Client: An aspartate on one of the target's helices pairs with two binder arginines at once. The target is a bacterial protein containing a HicB-like antitoxin domain, and I want to understand what it asks of a minibinder.

Target sequence: MKYHFYAVLQQENNDYNVYFPDLPGAITFGNDIEDAVFMAQDALEGHLLVKEDDGDEIPKPSEFKELVNNLEDNEQLQLVTVDTKLVRIKEENKTVNKMVTLPQYLVVLGKEKGVNFSQTLQRALKEELNI

Starting binder, 85 residues: SRIAQLIFTLARLAGSSASLRPEYLVISVRVDGRRESIRLPKTMGYDEFRGEVVDALGPRVRESEQAEFLRAVREIHRYLARLAQ

Predicted starting complex, target first:
């Protein structure tokens, strides 16, 4: 199921406390802004999986305008999106075989250059899927 | 809130995330790209709670921060135990 929620990134020195105004109890921390954005995603994923597994109601997200005026000077909003169906698929961590048909010239050239076809395909699929 | 500050401290020390639920606390970490989680009922006794949290997070905490970590673990349990009443 697809969700979006705003995280608050609360800066303390060079570190960030991370919480979600609409989801009390979803809490994490980042060592810098990039880590905080990553941890916000990870924490939201984990929290939503727990709520789904428990059969809990998941609240409607607040709008940006409802949150921005309540921020402290050291706080900022980060929009976080989660597809729990995709999260569960990724966490299954199963590799499957997929037969593909490629033009012969690409196969010949790819083998000659030592291309990892599986790895190249995974990268291309992730890019196409925006993941 | 007090519990949020304690959980931020734990997250800072161990690189963890938390999901505080009505009946239990979930603590999660990433291990080799996978989310590993423990569920900690609010009614759990302190010795078991501390053991579970230390087993999961202790190796991630710097030696110089172990005392702060253990204090946070104790205070989180005290808070959860009060909520279970």
């Amino acid at each position: 199921m697809k969700y979006h929620f705003y995280a608050v990134l609360q800066q303390e020195n060079n570190d960030y406390n991370v919480y979600f105004p609409d989801l009390p109890g979803a809490i994490t921390f980042g060592n810098d802004i990039e880590d905080a954005v990553f941890m916000a995603q990870d924490a939201l994923e984990g929290h939503l999986l727990v709520k789904e597994d428990d059969g809990d109601e998941i609240p409607k997200p607040s709008e940006f305008k409802e949150l921005v005026n309540n921020l402290e000077d050291n706080e900022q909003l980060q929009l976080v999106t989660v597809d729990t169906k995709l999260v569960r698929i990724k966490e299954e961590n199963k590799t499957v075989n997929k037969m593909v048909t490629l033009p012969q010239y690409l196969v010949v050239l790819g083998k000659e250059k030592g291309v990892n076809f599986s790895q190249t395909l995974q990268r291309a699929l992730k890019e196409e899927l925006n993941i | 809130s007090r519990i949020a500050q304690l959980i931020f401290t734990l997250a800072r020390l161990a690189g963890s995330s938390a999901s505080l639920r009505p009946e239990y606390l979930v603590i999660s970490v990433r291990v080799d790209g996978r989310r590993e989680s423990i569920r900690l009922p609010k009614t759990m006794g302190y010795d078991e709670f501390r053991g579970e949290v230390v087993d999961a997070l202790g190796p991630r905490v710097r030696e110089s921060e172990q005392a702060e970590f253990l204090r946070a673990v104790r205070e989180i349990h005290r808070y959860l135990a009060r909520l279970a009443q």

Consultant: Every structure and outcome here reflects how a prediction model sees the interface, and none comes from an experiment. The binder's first strand pairs with the target's backbone at G25 and I27, and its first helix lies against the target's sheet. Its other strands face the target helix carrying that aspartate, D42. Each step makes one mutation in the reference, the best binder so far, and is judged against it.

Client: The first step is S to Q at position 17, in the first strand. The serine hydrogen-bonds to target T28 and touches A43.

Consultant: This is predicted to be harmful, so the start remains the reference. Glutamine still meets target A43 but loses the hydrogen bond, and binder L20 loses its packing against target G25. The longer side chain probably fits poorly here.

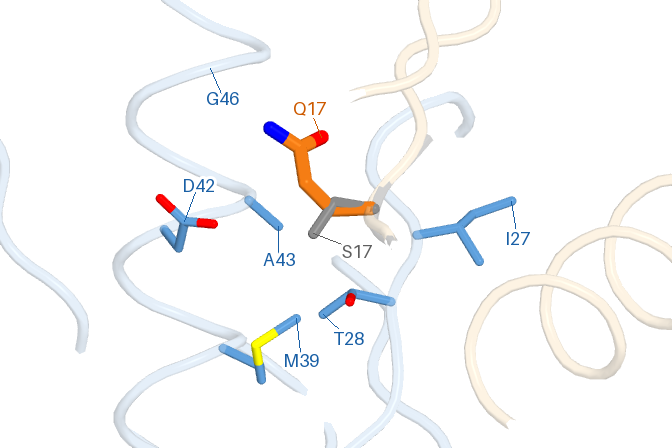
S to Q at position 17, with the old side chain gray, the new one orange, and target residues including T28, D42 and A43 blue. Throughout, dashed lines are the polar contacts of just the one model drawn; some don't hold up in repeat predictions, and the text doesn't count them.

Client: What about F to N at position 8? That ring, on the first helix, rests against target N17, Y19 and I27.

Consultant: The mutation is predicted to be harmless, though without a gain it is not kept. Asparagine reaches only target N17, which suggests that the ring's other contacts are dispensable.

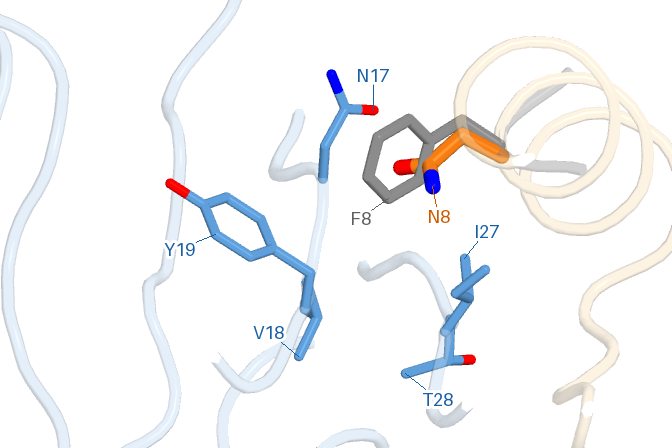
F to N at position 8, beside target N17, Y19 and I27.

Client: Binder A18 shares a backbone hydrogen bond with target I27. How does A to L at position 18 fare?

Consultant: By the model, that design is much less likely to bind, and alanine stays. The backbone bond survives, while binder S19 stops packing against target H47. The added bulk may disturb how the strand sits.

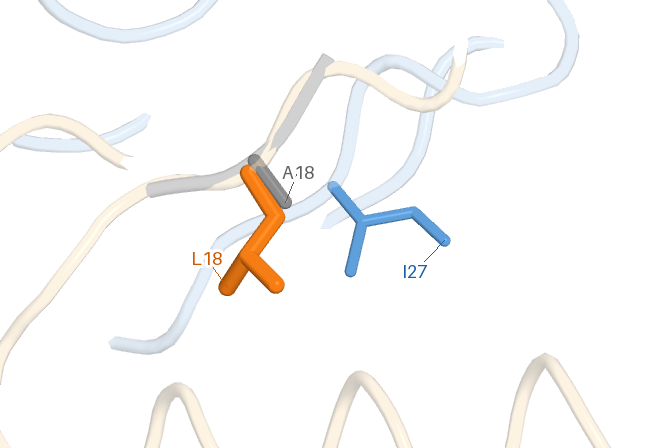
A to L at position 18, with target I27.

Client: Further along the strand comes L to A at position 20. The leucine lies against target G25, and their backbones hydrogen-bond.

Consultant: It is predicted to be very harmful, so the reference keeps leucine. Alanine makes both of the same contacts, which leaves the result unexplained. Perhaps leucine's bulk supports the binder's own fold.

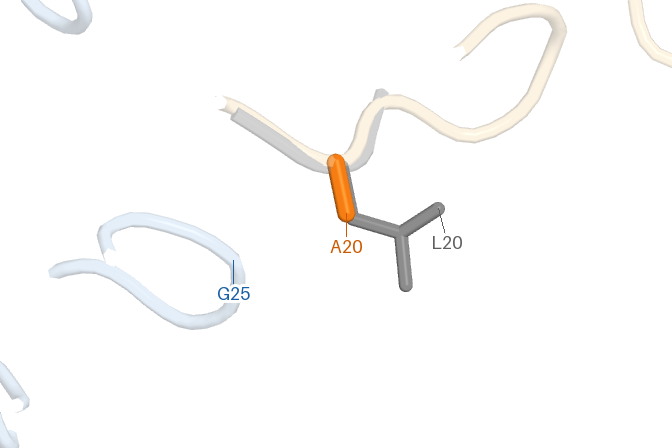
L to A at position 20, with target G25.

Client: And I to Y at position 7, where the first helix touches target I27?

Consultant: The model rates this variant less likely to bind, and it is set aside. Tyrosine still touches target I27, and binder R21 gains contact with target K51. However, binder L20 loses its packing against target G25, and binder R30 its salt bridge to target E45. The large ring may shift the binder's seating.

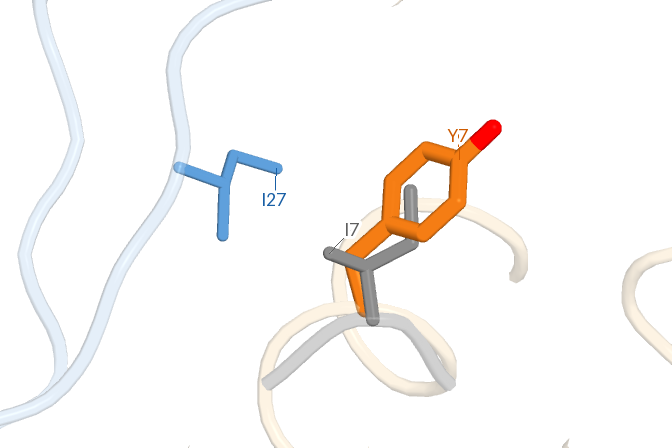
I to Y at position 7, next to target I27.

Client: Take R to Q at position 35, in the third strand. The arginine forms salt bridges with target D42, E45 and E91, hydrogen-bonds to the backbone of D42 and lies over G46.

Consultant: That is predicted to be severely harmful, and arginine stays. The model cannot place this binder reliably, so there are no new contacts to describe. A neutral amide presumably cannot replace a positive charge among those acids.

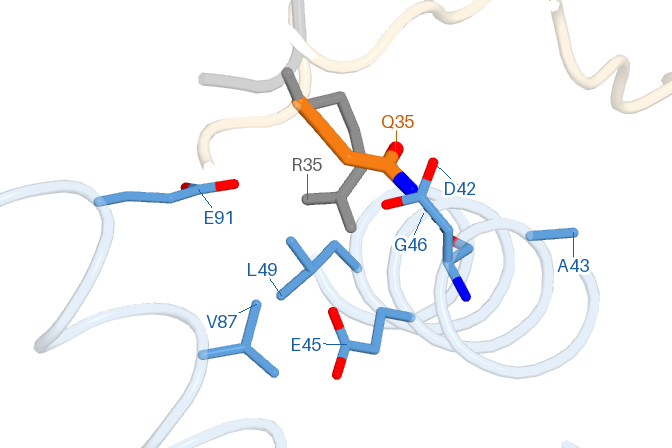
R to Q at position 35, among target D42, E45, G46 and E91.

Client: Binder S19, in the first strand, touches target H47 and hydrogen-bonds to it. What happens with S to M at position 19?

Consultant: Binding becomes less likely, by the model, so serine remains. Methionine touches target H47 and V50 without the hydrogen bond. Binder R21 and Y24 lose contact with V50, and binder L20 loses its packing against target G25. Methionine seems to give up a polar bond while crowding its neighbours.

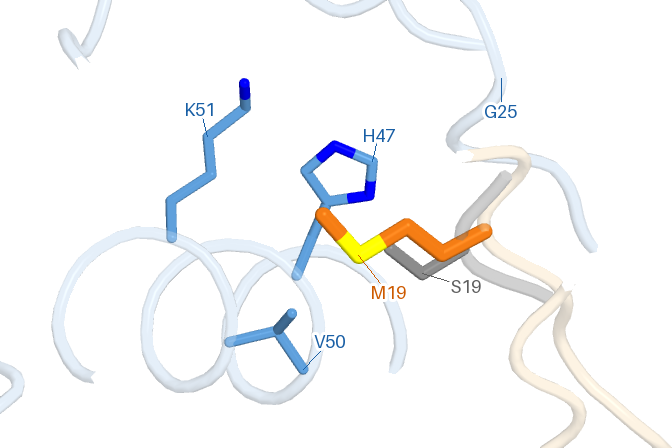
S to M at position 19, near target G25, H47 and V50.

Client: Next is S to W at position 17, again replacing the serine that bonds to target T28 and touches A43.

Consultant: Tryptophan is predicted to be very harmful and is dropped. It spreads across target T28, D42, A43 and G46, while binder R30 stops packing against D42. Despite its wider reach, it is probably too large for the space.

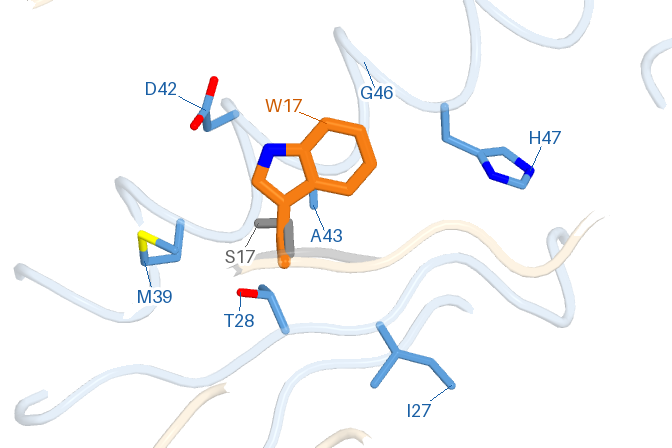
S to W at position 17, with target T28, D42, A43 and G46.

Client: What of R to M at position 35, in place of the arginine that pairs with target D42, E45 and E91?

Consultant: This design is far less likely to bind, by the model, and the reference is unchanged. Methionine only rests against target D42. Binder S17 also loses its bond to target T28, and binder R30 its packing against D42. Together with the glutamine result, this suggests that a long side chain is not enough without arginine's charged tip.

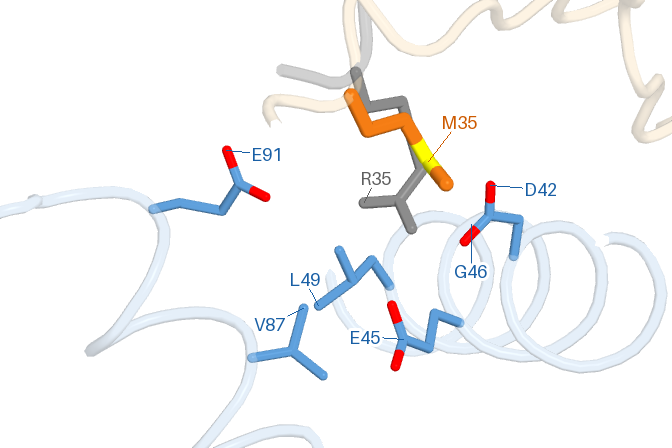
R to M at position 35, facing target D42, E45 and E91.

Client: Then S to T at position 17, which adds a methyl group to the serine beside target T28 and A43.

Consultant: The mutation is predicted to be helpful, and this design becomes the reference. Threonine nestles against target T28, D42 and A43, although the hydrogen bond to T28 is gone. That bond is apparently optional, and a small branched side chain may fill a space that glutamine and tryptophan overfill.

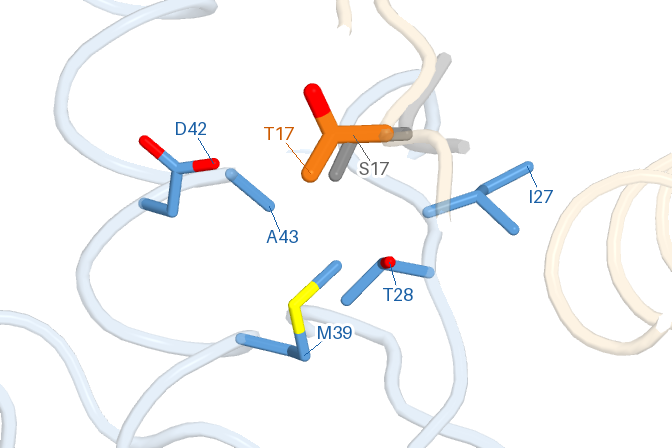
S to T at position 17, beside target T28, D42 and A43.

Client: With threonine in place, how does A to L at position 18 go? The alanine's contact is still its backbone bond to target I27.

Consultant: Once more it is predicted to be very harmful, and alanine is retained. The backbone bond holds and binder R34 gains contact with target N93, but binder A11, T17 and S19 lose packing against target F29, D42 and H47, respectively. The same outcome in both backgrounds points to a lack of room for leucine.

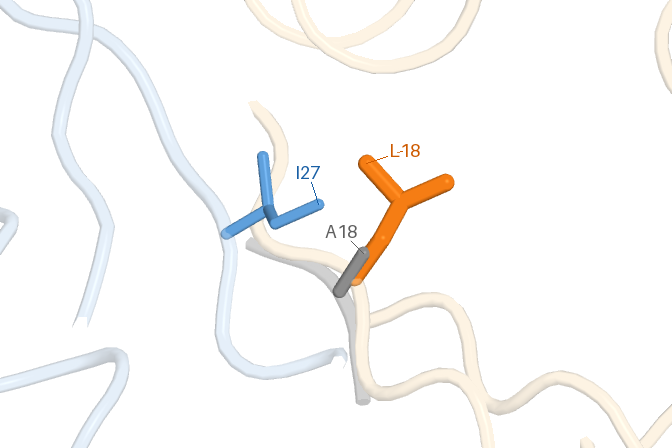
A to L at position 18, shown alongside target I27.

Client: How about A to V at position 72? It sits in the third helix and has no consistent contact with the target.

Consultant: The model finds this design more likely to bind, so V72 joins T17 in the reference. Valine has no consistent target contact either, so the interface offers no explanation. It might improve packing within the binder.

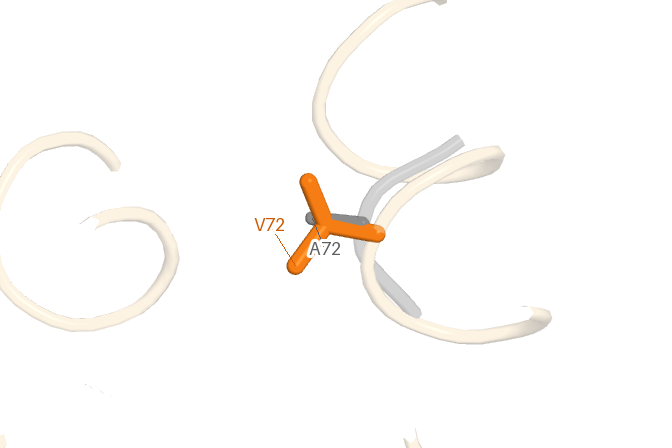
A to V at position 72, with no target residue near enough to show.

Client: Now I to L at position 7, exchanging the isoleucine against target I27 for its isomer.

Consultant: Leucine is predicted to be helpful and is carried into the reference. It touches the same target residue, I27, so any reason is tentative. Its shape may suit this spot better than either isoleucine's early branch or tyrosine's ring.

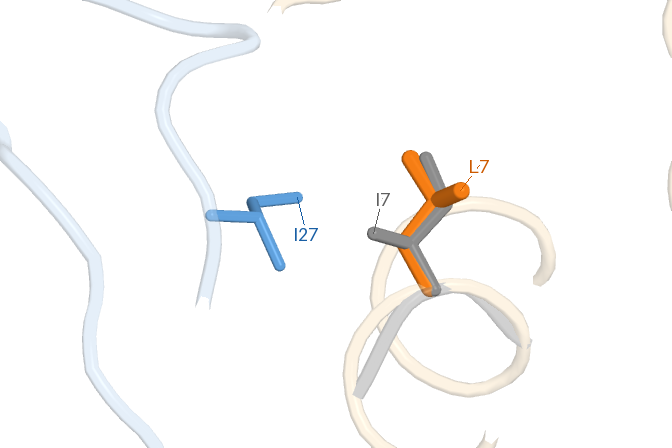
I to L at position 7, next to target I27.

Client: One helical turn on, binder A11 sits against target T28 and F29. What does A to R at position 11 do?

Consultant: It makes binding much less likely, by the model, and alanine stays. No dependable arrangement of the complex emerges. The helix probably lies too close to the target's sheet to admit a long, charged side chain.

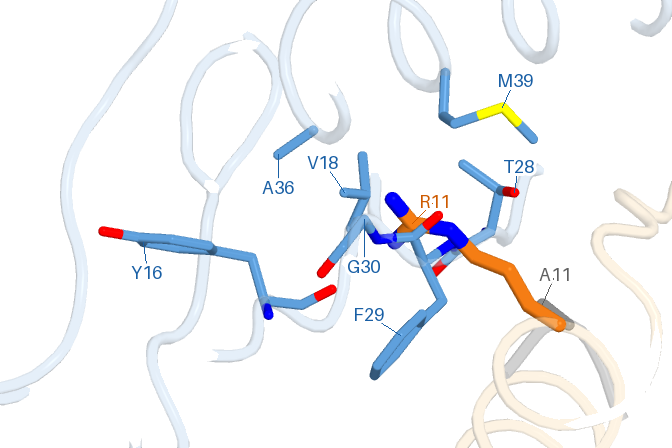
A to R at position 11, overlaid on the earlier design's pose, near target V18, T28, F29 and M39.

Client: In this reference, binder F8 touches target N17, V18, Y19 and I27. What follows from F to E at position 8?

Consultant: That mutation is predicted to be harmful, so phenylalanine remains. Glutamate keeps only target N17 and I27. Since asparagine also sheds contacts yet is tolerated in the starting design, the likelier trouble is a negative charge on a partly nonpolar patch of an acidic target.

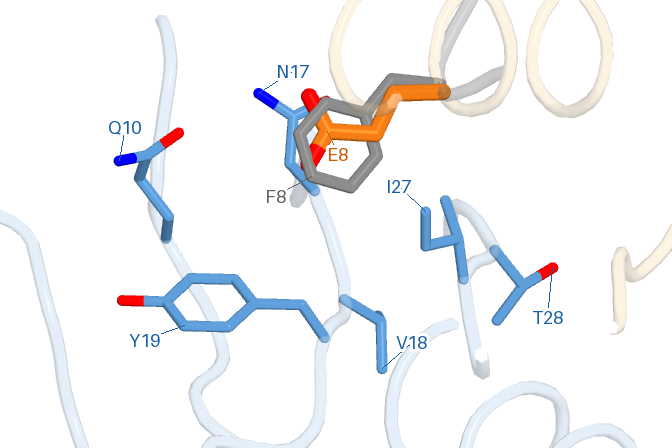
F to E at position 8, with target N17, V18, Y19 and I27.

Client: And R to Q at position 34? This third-strand arginine just grazes target N93.

Consultant: By the model, the variant is about as likely to bind as the reference, which stands. Glutamine only brushes target E91. Unlike its neighbour R35, binder R34 appears to be peripheral.

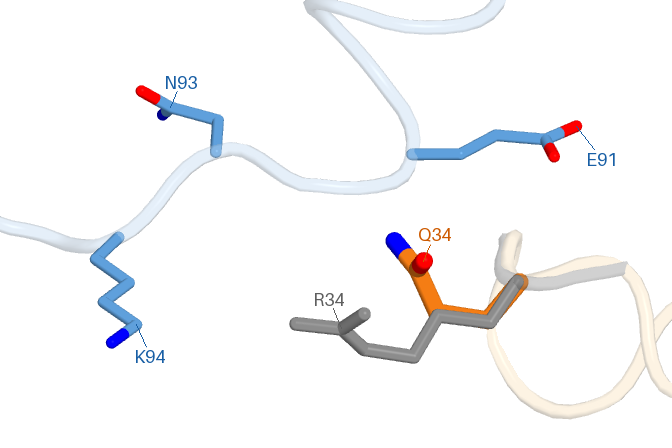
R to Q at position 34, near target E91, N93 and K94.

Client: Binder R12, on the first helix, leans on target F29. What about R to F at position 12?

Consultant: It is predicted to be very harmful and is not adopted. The new ring still meets target F29, but binder F8, T17 and L20 lose packing against target V18, D42 and G25, respectively. A rigid ring may shift the helix, and arginine's charge may also suit the nearby target D15.

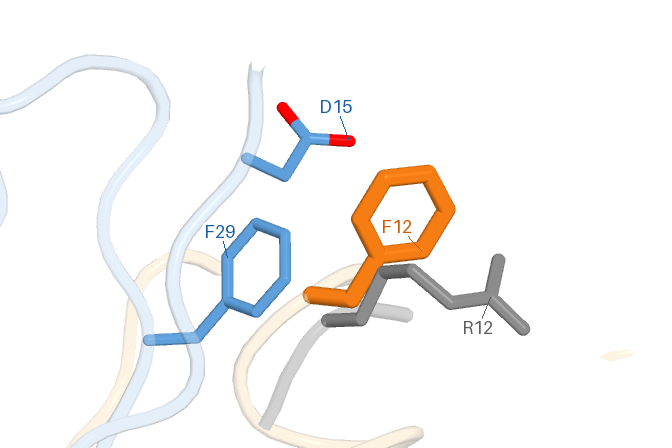
R to F at position 12, with target D15 and F29.

Client: What does the model make of E to G at position 23, a loop residue without a lasting target contact?

Consultant: The change is predicted to be harmless, but brings no gain, so glutamate stays. Glycine likewise makes no regular contact, and this side chain probably matters little to the interface.

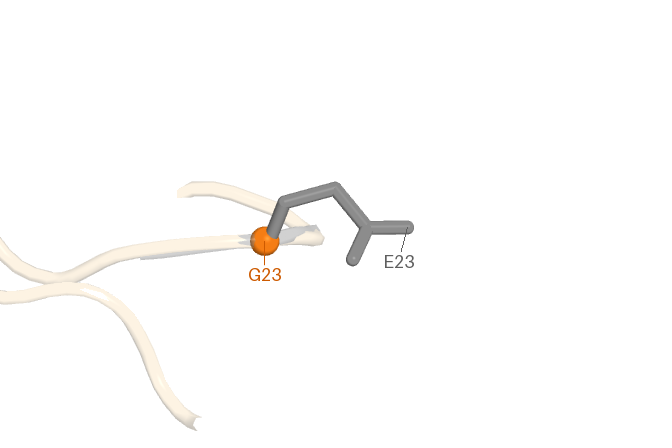
E to G at position 23, with no target residue within drawing range.

Client: Consider L to N at position 20, replacing the leucine that touches target G25 and bonds to its backbone.

Consultant: The design is far less likely to bind, by the model, and leucine is kept. The binder's placement becomes too uncertain to read contacts from. With alanine also faring badly, the position seems to need both bulk and nonpolar character.

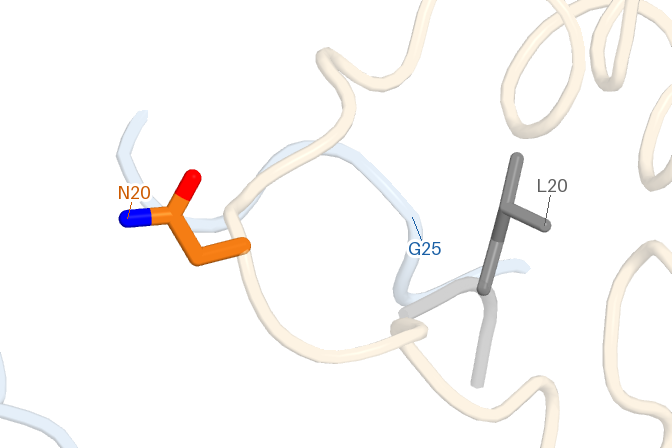
L to N at position 20, overlaid on the earlier design's pose, beside target G25.

Client: Which design comes out best overall?

Consultant: The one combining S to T at position 17, A to V at position 72 and I to L at position 7. By the model, it is far more likely to bind than the start, and its interface is predicted with confidence.

Final binder: SRIAQLLFTLARLAGSTASLRPEYLVISVRVDGRRESIRLPKTMGYDEFRGEVVDALGPRVRESEQAEFLRVVREIHRYLARLAQ

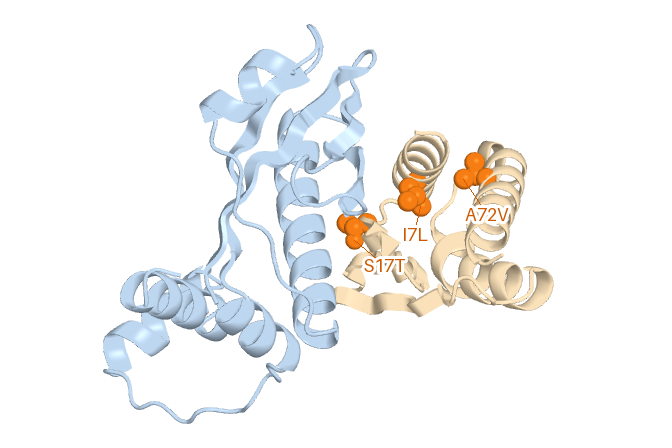
The whole final complex, with the target pale blue, the binder pale orange and the side chains that differ from the start as orange spheres.

Client: So what does this target want from a binder?

Consultant: The predictions favor a strand paired with the target's backbone at G25 and I27, carrying closely fitted side chains. That means a compact threonine at binder position 17, a small alanine at 18, a serine at 19 to hydrogen-bond with target H47, and a bulky, nonpolar leucine at 20.

On the binder's first helix, they favor leucine at 7 against target I27, with alanine at 11 and arginine at 12 by target F29. Position 8 accepts phenylalanine or neutral asparagine. Away from the interface, valine is preferred to alanine at 72, while positions 23 and 34 tolerate the mutations tried.

They also favor arginine at binder position 35, facing target D42, E45 and E91. Binder R21 and R30 form further modelled salt bridges, though no step tests them. The things to avoid are removing the charge at 35, putting large side chains at 11, 17, 18 or 19, placing an aromatic ring at 7 or 12 or an acid at 8, and making position 20 small or polar.